Substitutions in a minibinder against nucleoside 2-deoxyribosyltransferase

The target was nucleoside 2-deoxyribosyltransferase, an enzyme that moves deoxyribose between nucleobases. Its site was mostly helical, with a hydrophobic patch bordered by polar and charged residues. All structures and outcomes described here are model predictions, not experimental results.

Target sequence: MDKKLIYIAHPFGGDDVNVKACEDLVRKLTTNCNNSYVFISPVLNFGHMYVDVDYIDGVNVCLDLLNACDGLLLANAWQTSRGCMAEYAFARAKGITIFSLKDFNL

Starting binder, 87 residues: MNLSEEEKKVLEKIGKAFLKKLKKLFKNVEKALAEISDFELREEIFMSAYVLYFAAMMAYAGVTPELKKEYLKLDDEIEAIGKKFFQ

Predicted starting complex, target first:
Amino acid sequence: MDKKLIYIAHPFGGDDVNVKACEDLVRKLTTNCNNSYVFISPVLNFGHMYVDVDYIDGVNVCLDLLNACDGLLLANAWQTSRGCMAEYAFARAKGITIFSLKDFNL
Amino acid sequence: MNLSEEEKKVLEKIGKAFLKKLKKLFKNVEKALAEISDFELREEIFMSAYVLYFAAMMAYAGVTPELKKEYLKLDDEIEAIGKKFFQ
Repeated sequence: MDKKLIYIAHPFGGDDVNVKACEDLVRKLTTNCNNSYVFISPVLNFGHMYVDVDYIDGVNVCLDLLNACDGLLLANAWQTSRGCMAEYAFARAKGITIFSLKDFNL
Repeated sequence: MNLSEEEKKVLEKIGKAFLKKLKKLFKNVEKALAEISDFELREEIFMSAYVLYFAAMMAYAGVTPELKKEYLKLDDEIEAIGKKFFQ
């Protein structure tokens, strides 16, 4: 498979509004960009465990997923989210390509 | 890997030294963000400092429970700065 796996860094904080926003973003990205990309969201995959997990342990699980991805996509207001900041810092250190919404015409 | 007690002592000393400098850095970052209105410049200043914090936190926060508490307290303060300036 030649498609790139793109990790979505989206604010969450245990907030259902953020989950809904992330779902809408994944739907839009998948509809518009699926020829070359597959999008995955730690919010949608791990968010149900947010209140039960130590913060550093949760970050490490998300970073393990990000390390398996070909790129990191930064959603709106990512700078307000400690999780998104950590994912950005990790991607910079590992040389993982960082995308913006603009790169996907959003 | 397993760390000897001597190795933990050395790493804790280094981790505390980084933490002291990082606390001062973020006080200056917050002041700078209050003086600058350009979003891209704010982001560049804030995230370049965060990258340094993140590297130290990942390397040293796990050495002792007390050091973890101190690093995570700074993490809370950093997130508050991000929320203040980057809505």

The binder's helix 2 lay across target L63, W78, M85, A86, Y88, A89 and F90, while helix 3 met target D54, Y55, I56, Q79, T80 and R82. Each round modified the best design so far, the incumbent, and was judged against it.

Round 1 tested M58Q in helix 2, where the methionine grazed target N60. The substitution was predicted to enhance affinity, and it was kept. Glutamine also only grazed N60, while binder D75 gained packing against target R82 and binder E79 lost its salt bridge there. An amide may suit this polar edge, though the contacts gave no clear explanation.

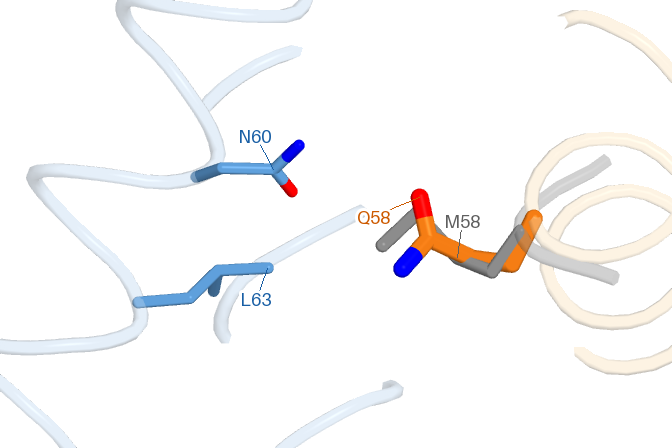
M58Q near target N60 and L63, with the old side chain gray, the new one orange and target residues blue. These views use one predicted model apiece and draw its polar contacts as dashes; only those that persist from model to model count as bonds in the text.

Round 2 tested F46L+D75F. Binder F46 rested on target M85, and D75 formed a salt bridge with target R82. This variant's predicted binding was far weaker than the incumbent's, with no reliable placement on the target. Removing a carboxylate beside the arginine was a plausible cost, but the substitutions were not separated.

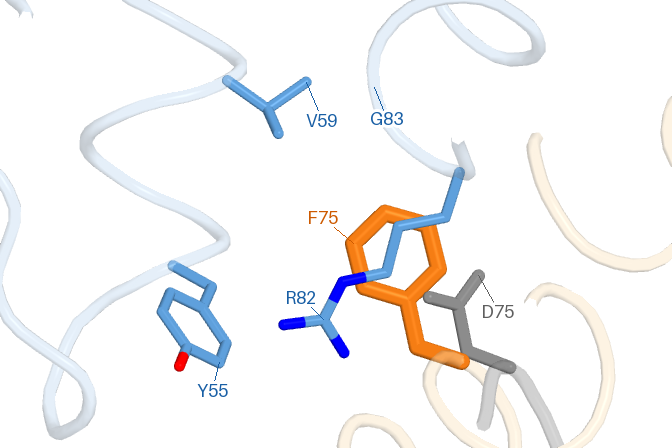
D75F with target Y55, V59, R82 and G83.

Round 3 tested M47W+V51Y+I78W. Binder M47 lay against target W78, M85 and Y88, V51 touched target A89, and I78 brushed target M85. The combination was expected to make the binder far less potent, and no trustworthy complex emerged. Three large aromatics may have overfilled the interface.

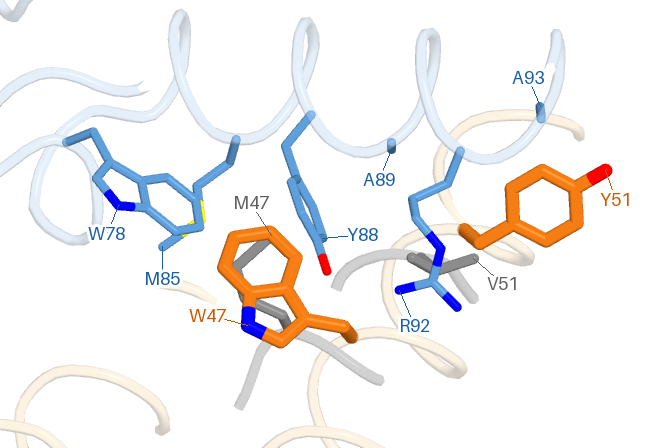
M47W and V51Y with target W78, M85, Y88, A89, R92 and A93.

Round 4 tested Y50F. The binder's tyrosine packed against target M85, A86 and A89 and hydrogen-bonded to the A86 backbone. The change weakened modelled binding. Phenylalanine kept the packing but could not make the hydrogen bond, a likely cost in this background. Binder V51 also lost target A89, although binder E79 regained its salt bridge.

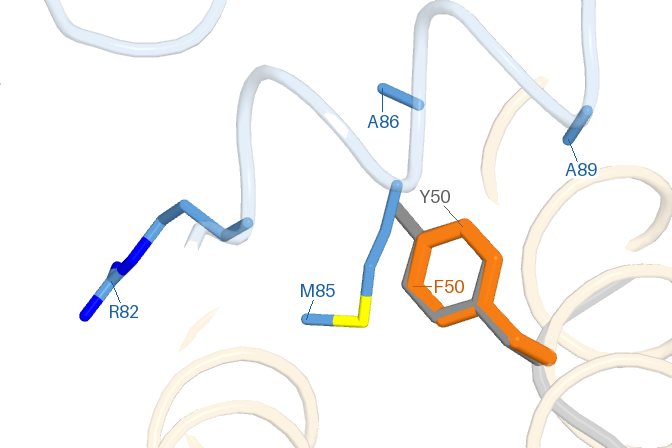
Y50F with target R82, M85, A86 and A89.

Round 5 tested M47L, at the methionine nestled among target W78, M85 and Y88. The substitution reduced predicted affinity. Leucine reached the same residues, but binder E43 lost packing with target Q79, and binder E79 traded packing on target M85 for the R82 salt bridge. The flexible, unbranched methionine probably fitted this surface better.

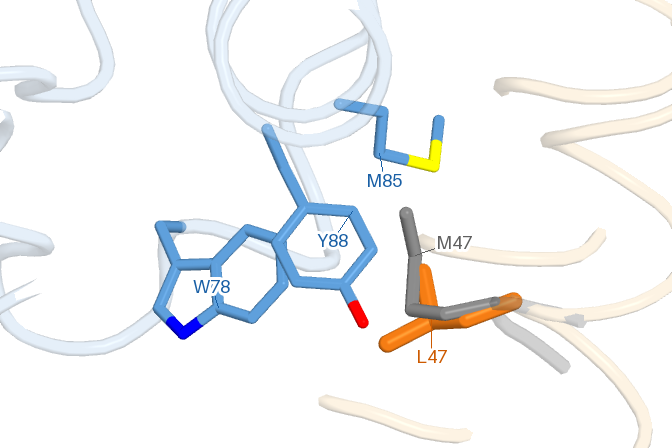
M47L with target W78, M85 and Y88.

Round 6 tested T64S, in a binder loop that made no lasting contact with the target. Computed binding was stronger than the incumbent's, and the serine was carried forward. It made no lasting contact either, so the interface did not explain the gain.

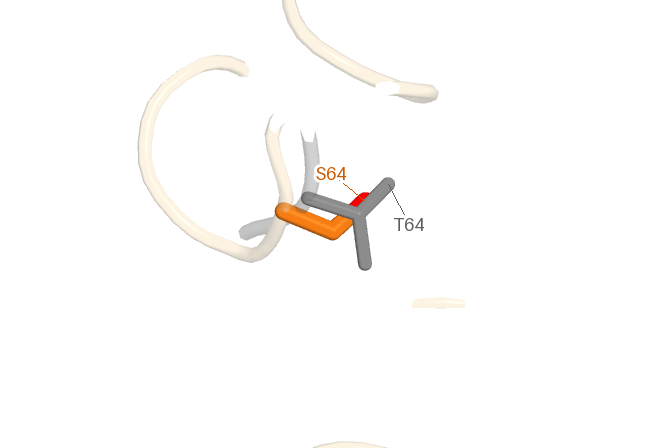
T64S, with no target residue near enough to draw.

Round 7 tested A61E+L72F+G82A. Binder A61 skimmed target I56, L72 packed against target Y55 and I56, and G82 lightly touched target Q79 and T80. Together they left the binder far less potent in the prediction, without a dependable pose. Each added bulk, so crowding was possible, but none could be singled out.

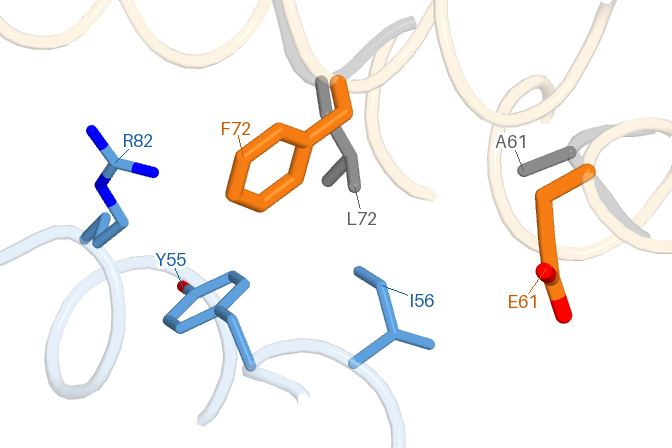
L72F and A61E with target Y55, I56 and R82.

Round 8 tested Y50F again, now alongside S64. The tyrosine still covered target M85, A86 and A89 and bonded to the A86 backbone. The change greatly weakened predicted binding. The ring kept its packing, but the hydrogen bond was gone and binder I78 slipped off target M85. The hydroxyl seemed useful in this background too, though the larger penalty was unexplained.

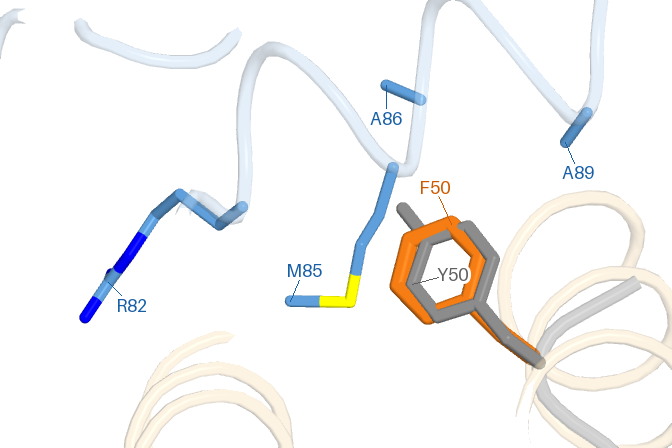
Y50F beside target R82, M85, A86 and A89.

Round 9 tested Q58T+D75E+E79N. Binder Q58 grazed target N60 and L63, while D75 and E79 both formed salt bridges with target R82. E79 also bonded to that arginine's backbone and touched target M85. These substitutions sharply reduced predicted affinity, and the binder could not be placed with confidence. Shortening and neutralizing E79 was one suspect among the three.

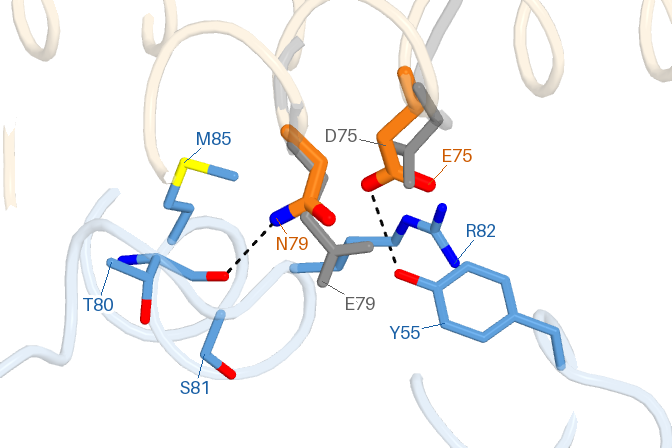
E79N and D75E with target Y55, T80, S81, R82 and M85.

Round 10 tested G62Y, at a helix 2 glycine with no persistent target contact. The variant's modelled binding was far weaker than the incumbent's, even though the tyrosine packed against target I56 and hydrogen-bonded to target D57. The new contacts did not explain the loss; perhaps accommodating the ring strained the binder.

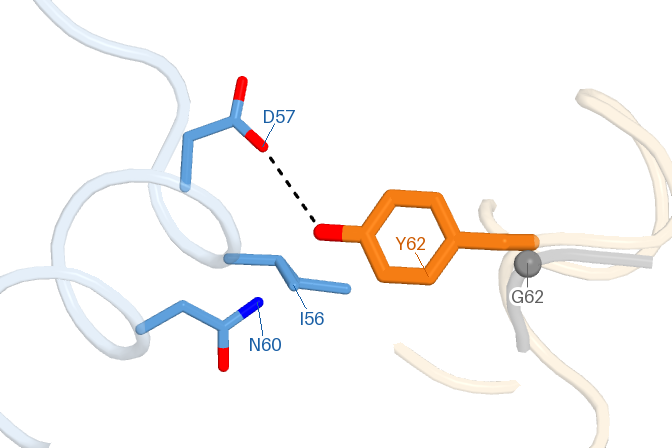
G62Y with target I56, D57 and N60.

Round 11 tested E43R+F46Y+F86L. Binder E43 lay against target W78 and Q79 and hydrogen-bonded to the latter, F46 touched target M85, and F86 rested on Q79. The set was predicted to render the binder far less potent, and its position became uncertain. Disturbing two partners of Q79 at once may have loosened that end of the interface.

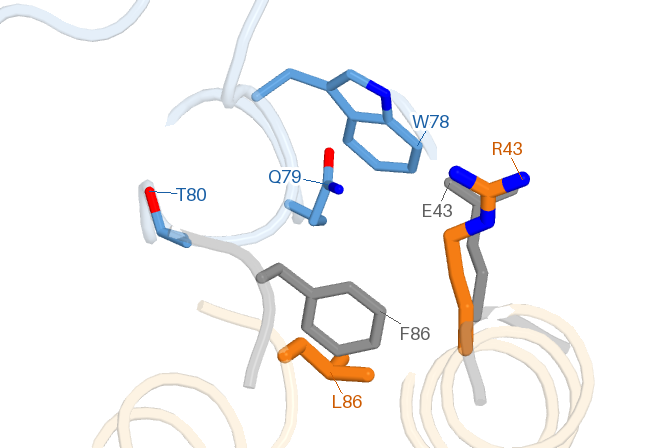
E43R and F86L with target W78, Q79 and T80.

Round 12 tested Y50F+D75E. Binder Y50 had its usual packing and bond to the target A86 backbone, and D75 was paired with target R82. The pair strengthened predicted binding and became the incumbent. F50 kept the ring contacts, while the longer E75 held the salt bridge and also reached target Y55, packing against it and forming a hydrogen bond. Binder F54 lost target F90, and binder I78 lost target M85. Since Y50F alone had fared badly on the same incumbent, D75E appeared responsible, at least in the presence of F50.

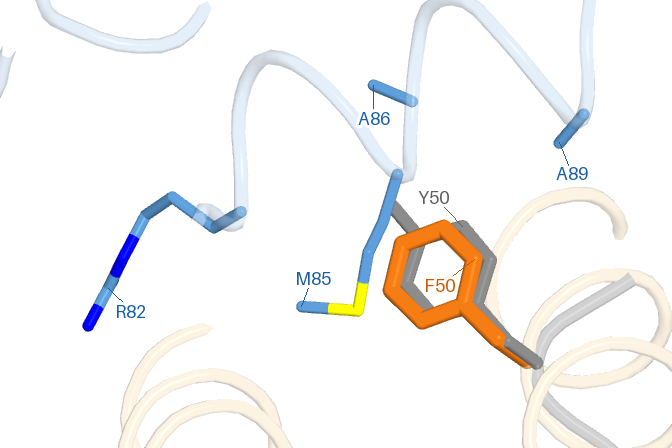
Y50F among target R82, M85, A86 and A89.

Round 13 tested F39L+F46Y+Q58N. Binder F39 brushed target Q79, F46 sat on target M85, and Q58 skimmed target N60 and L63. The substitutions greatly reduced computed affinity, leaving no credible pose. F46Y had now appeared in two such variants, hinting that a hydroxyl was unwelcome there, but it was never tested alone.

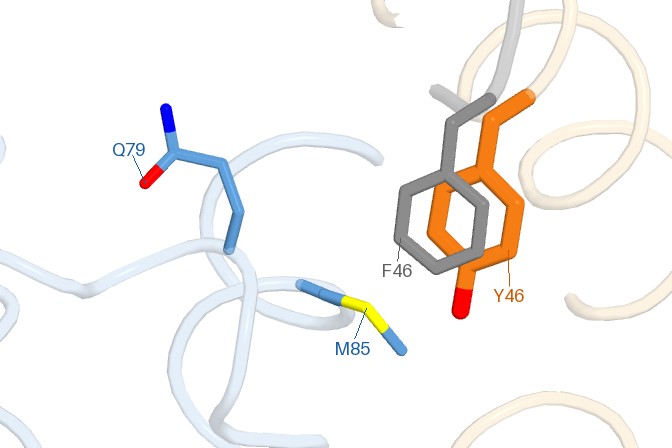
F46Y with target Q79 and M85.

Round 14 tested F46L+L72M+E75S. Binder F46 touched target M85, L72 lay on target Y55 and I56, and E75 linked Y55 with target R82. Predicted binding was stronger than the incumbent's, and all three were kept. L46 only grazed target Q79 and M85, M72 packed against target D54 and I56, and S75 touched Y55 and hydrogen-bonded to R82. Elsewhere, binder F54 recovered target F90, binder M57 met I56, and binder K68 gained a salt bridge to target D57, while binder E79 lost M85. The helices may have settled more favorably, though no single substitution could be credited. Evidently position 75 could do without a charge, and the tolerance of L46 cast more suspicion on D75F in round 2.

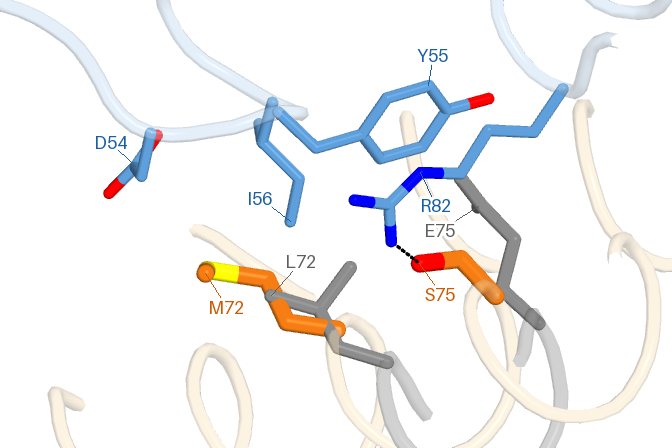
L72M and E75S with target D54, Y55, I56 and R82.

Round 15 tested A61V, at the alanine that just reached target I56. It was expected to make the binder less potent. Valine held no steady contact, binder K68 lost its bridge to target D57, and binder M72 shifted from target D54 to Y55, which binder S75 no longer touched. The branched side chain may have nudged helix 3 out of position.

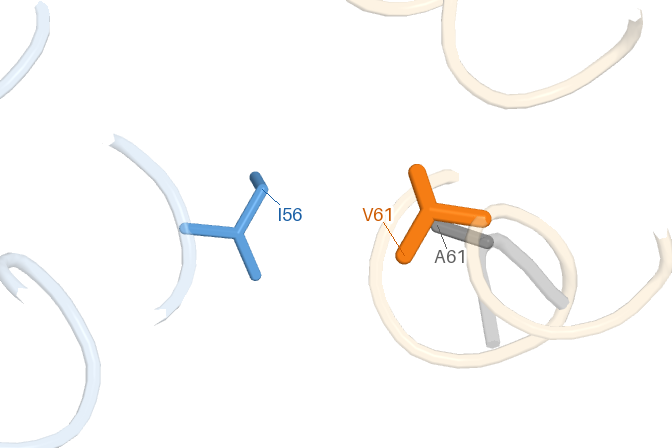
A61V with target I56.

Round 16 tested F54Y+E79Q+F86N. Binder F54 packed against target L63, A86, A89 and F90. E79 touched target S81 and held target R82 by both side chain and backbone, and F86 lay on target Q79. The combination greatly weakened modelled binding, and no convincing complex was found. A hydroxyl in the hydrophobic patch, a lost charge or a lost ring could each have contributed.

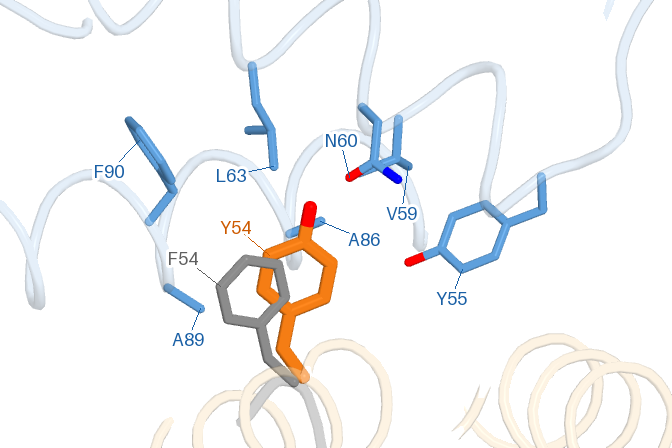
F54Y, with the variant laid onto the earlier design's pose, beside target Y55, V59, N60, L63, A86, A89 and F90.

Round 17 tested E79L, at the glutamate that touched target S81 and gripped target R82. The substitution sharply reduced predicted affinity. Leucine still packed against both, but lost the salt bridge and the backbone hydrogen bond, and contacts at binder K68, M72 and S75 shifted as in round 15. Packing apparently could not replace the carboxylate, consistent with the poor showing of the E79N and E79Q combinations.

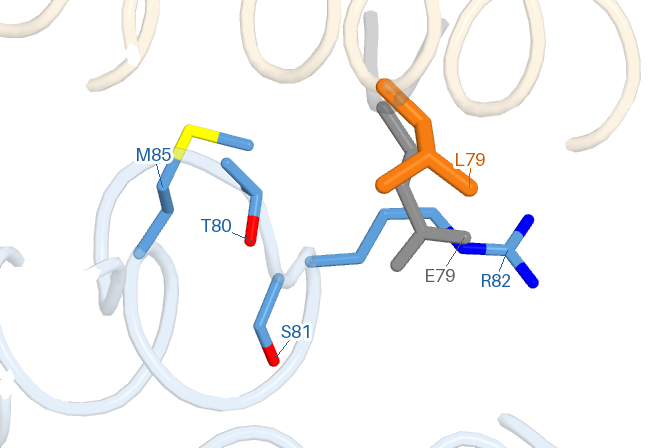
E79L with target T80, S81, R82 and M85.

The best design overall came from round 14 and carried F46L+Y50F+M58Q+T64S+L72M+D75S relative to the start. Its predicted binding was far stronger than the starting binder's, and its interface was modelled with confidence, including a hydrogen bond from binder Q58 to target N60.

Final binder: MNLSEEEKKVLEKIGKAFLKKLKKLFKNVEKALAEISDFELREEILMSAFVLYFAAMQAYAGVSPELKKEYMKLSDEIEAIGKKFFQ

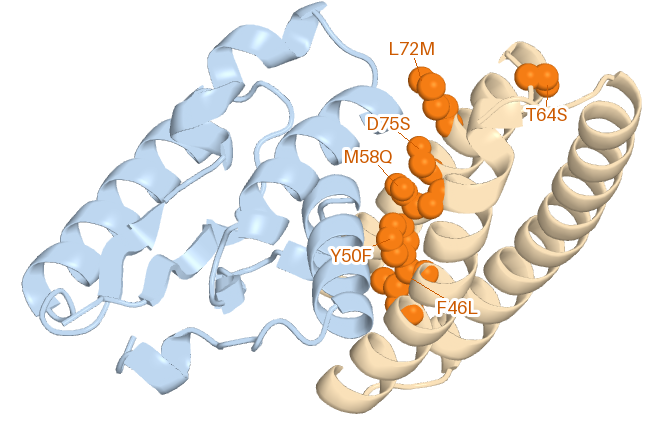
The final complex, with the target pale blue, the binder pale orange and side chains that differ from the start as orange spheres.

For this target, the predictions favored a hydrophobic face on binder helix 2: methionine rather than leucine at 47 against target W78, M85 and Y88, with V51 and aromatic rings at 50 and 54 over the patch around target A86 and A89. Tyrosine was preferred at 50 while 75 was aspartate; phenylalanine appeared in improved designs only with glutamate or serine there.

Around that patch, they favored polar partners. Target R82 was best served by binder E79, supported by D76 and a polar residue at 75. Glutamine suited binder position 58, and serine suited loop position 64 for reasons unclear. In the best design, binder K68 paired with target D54 and D57, binder M57 and M72 covered target I56, and binder E43 and F86 held target Q79, although these were never tested singly. The predictions argued against removing the carboxylate at binder position 79, enlarging A61 or G62, and, less specifically, adding several bulky side chains at once.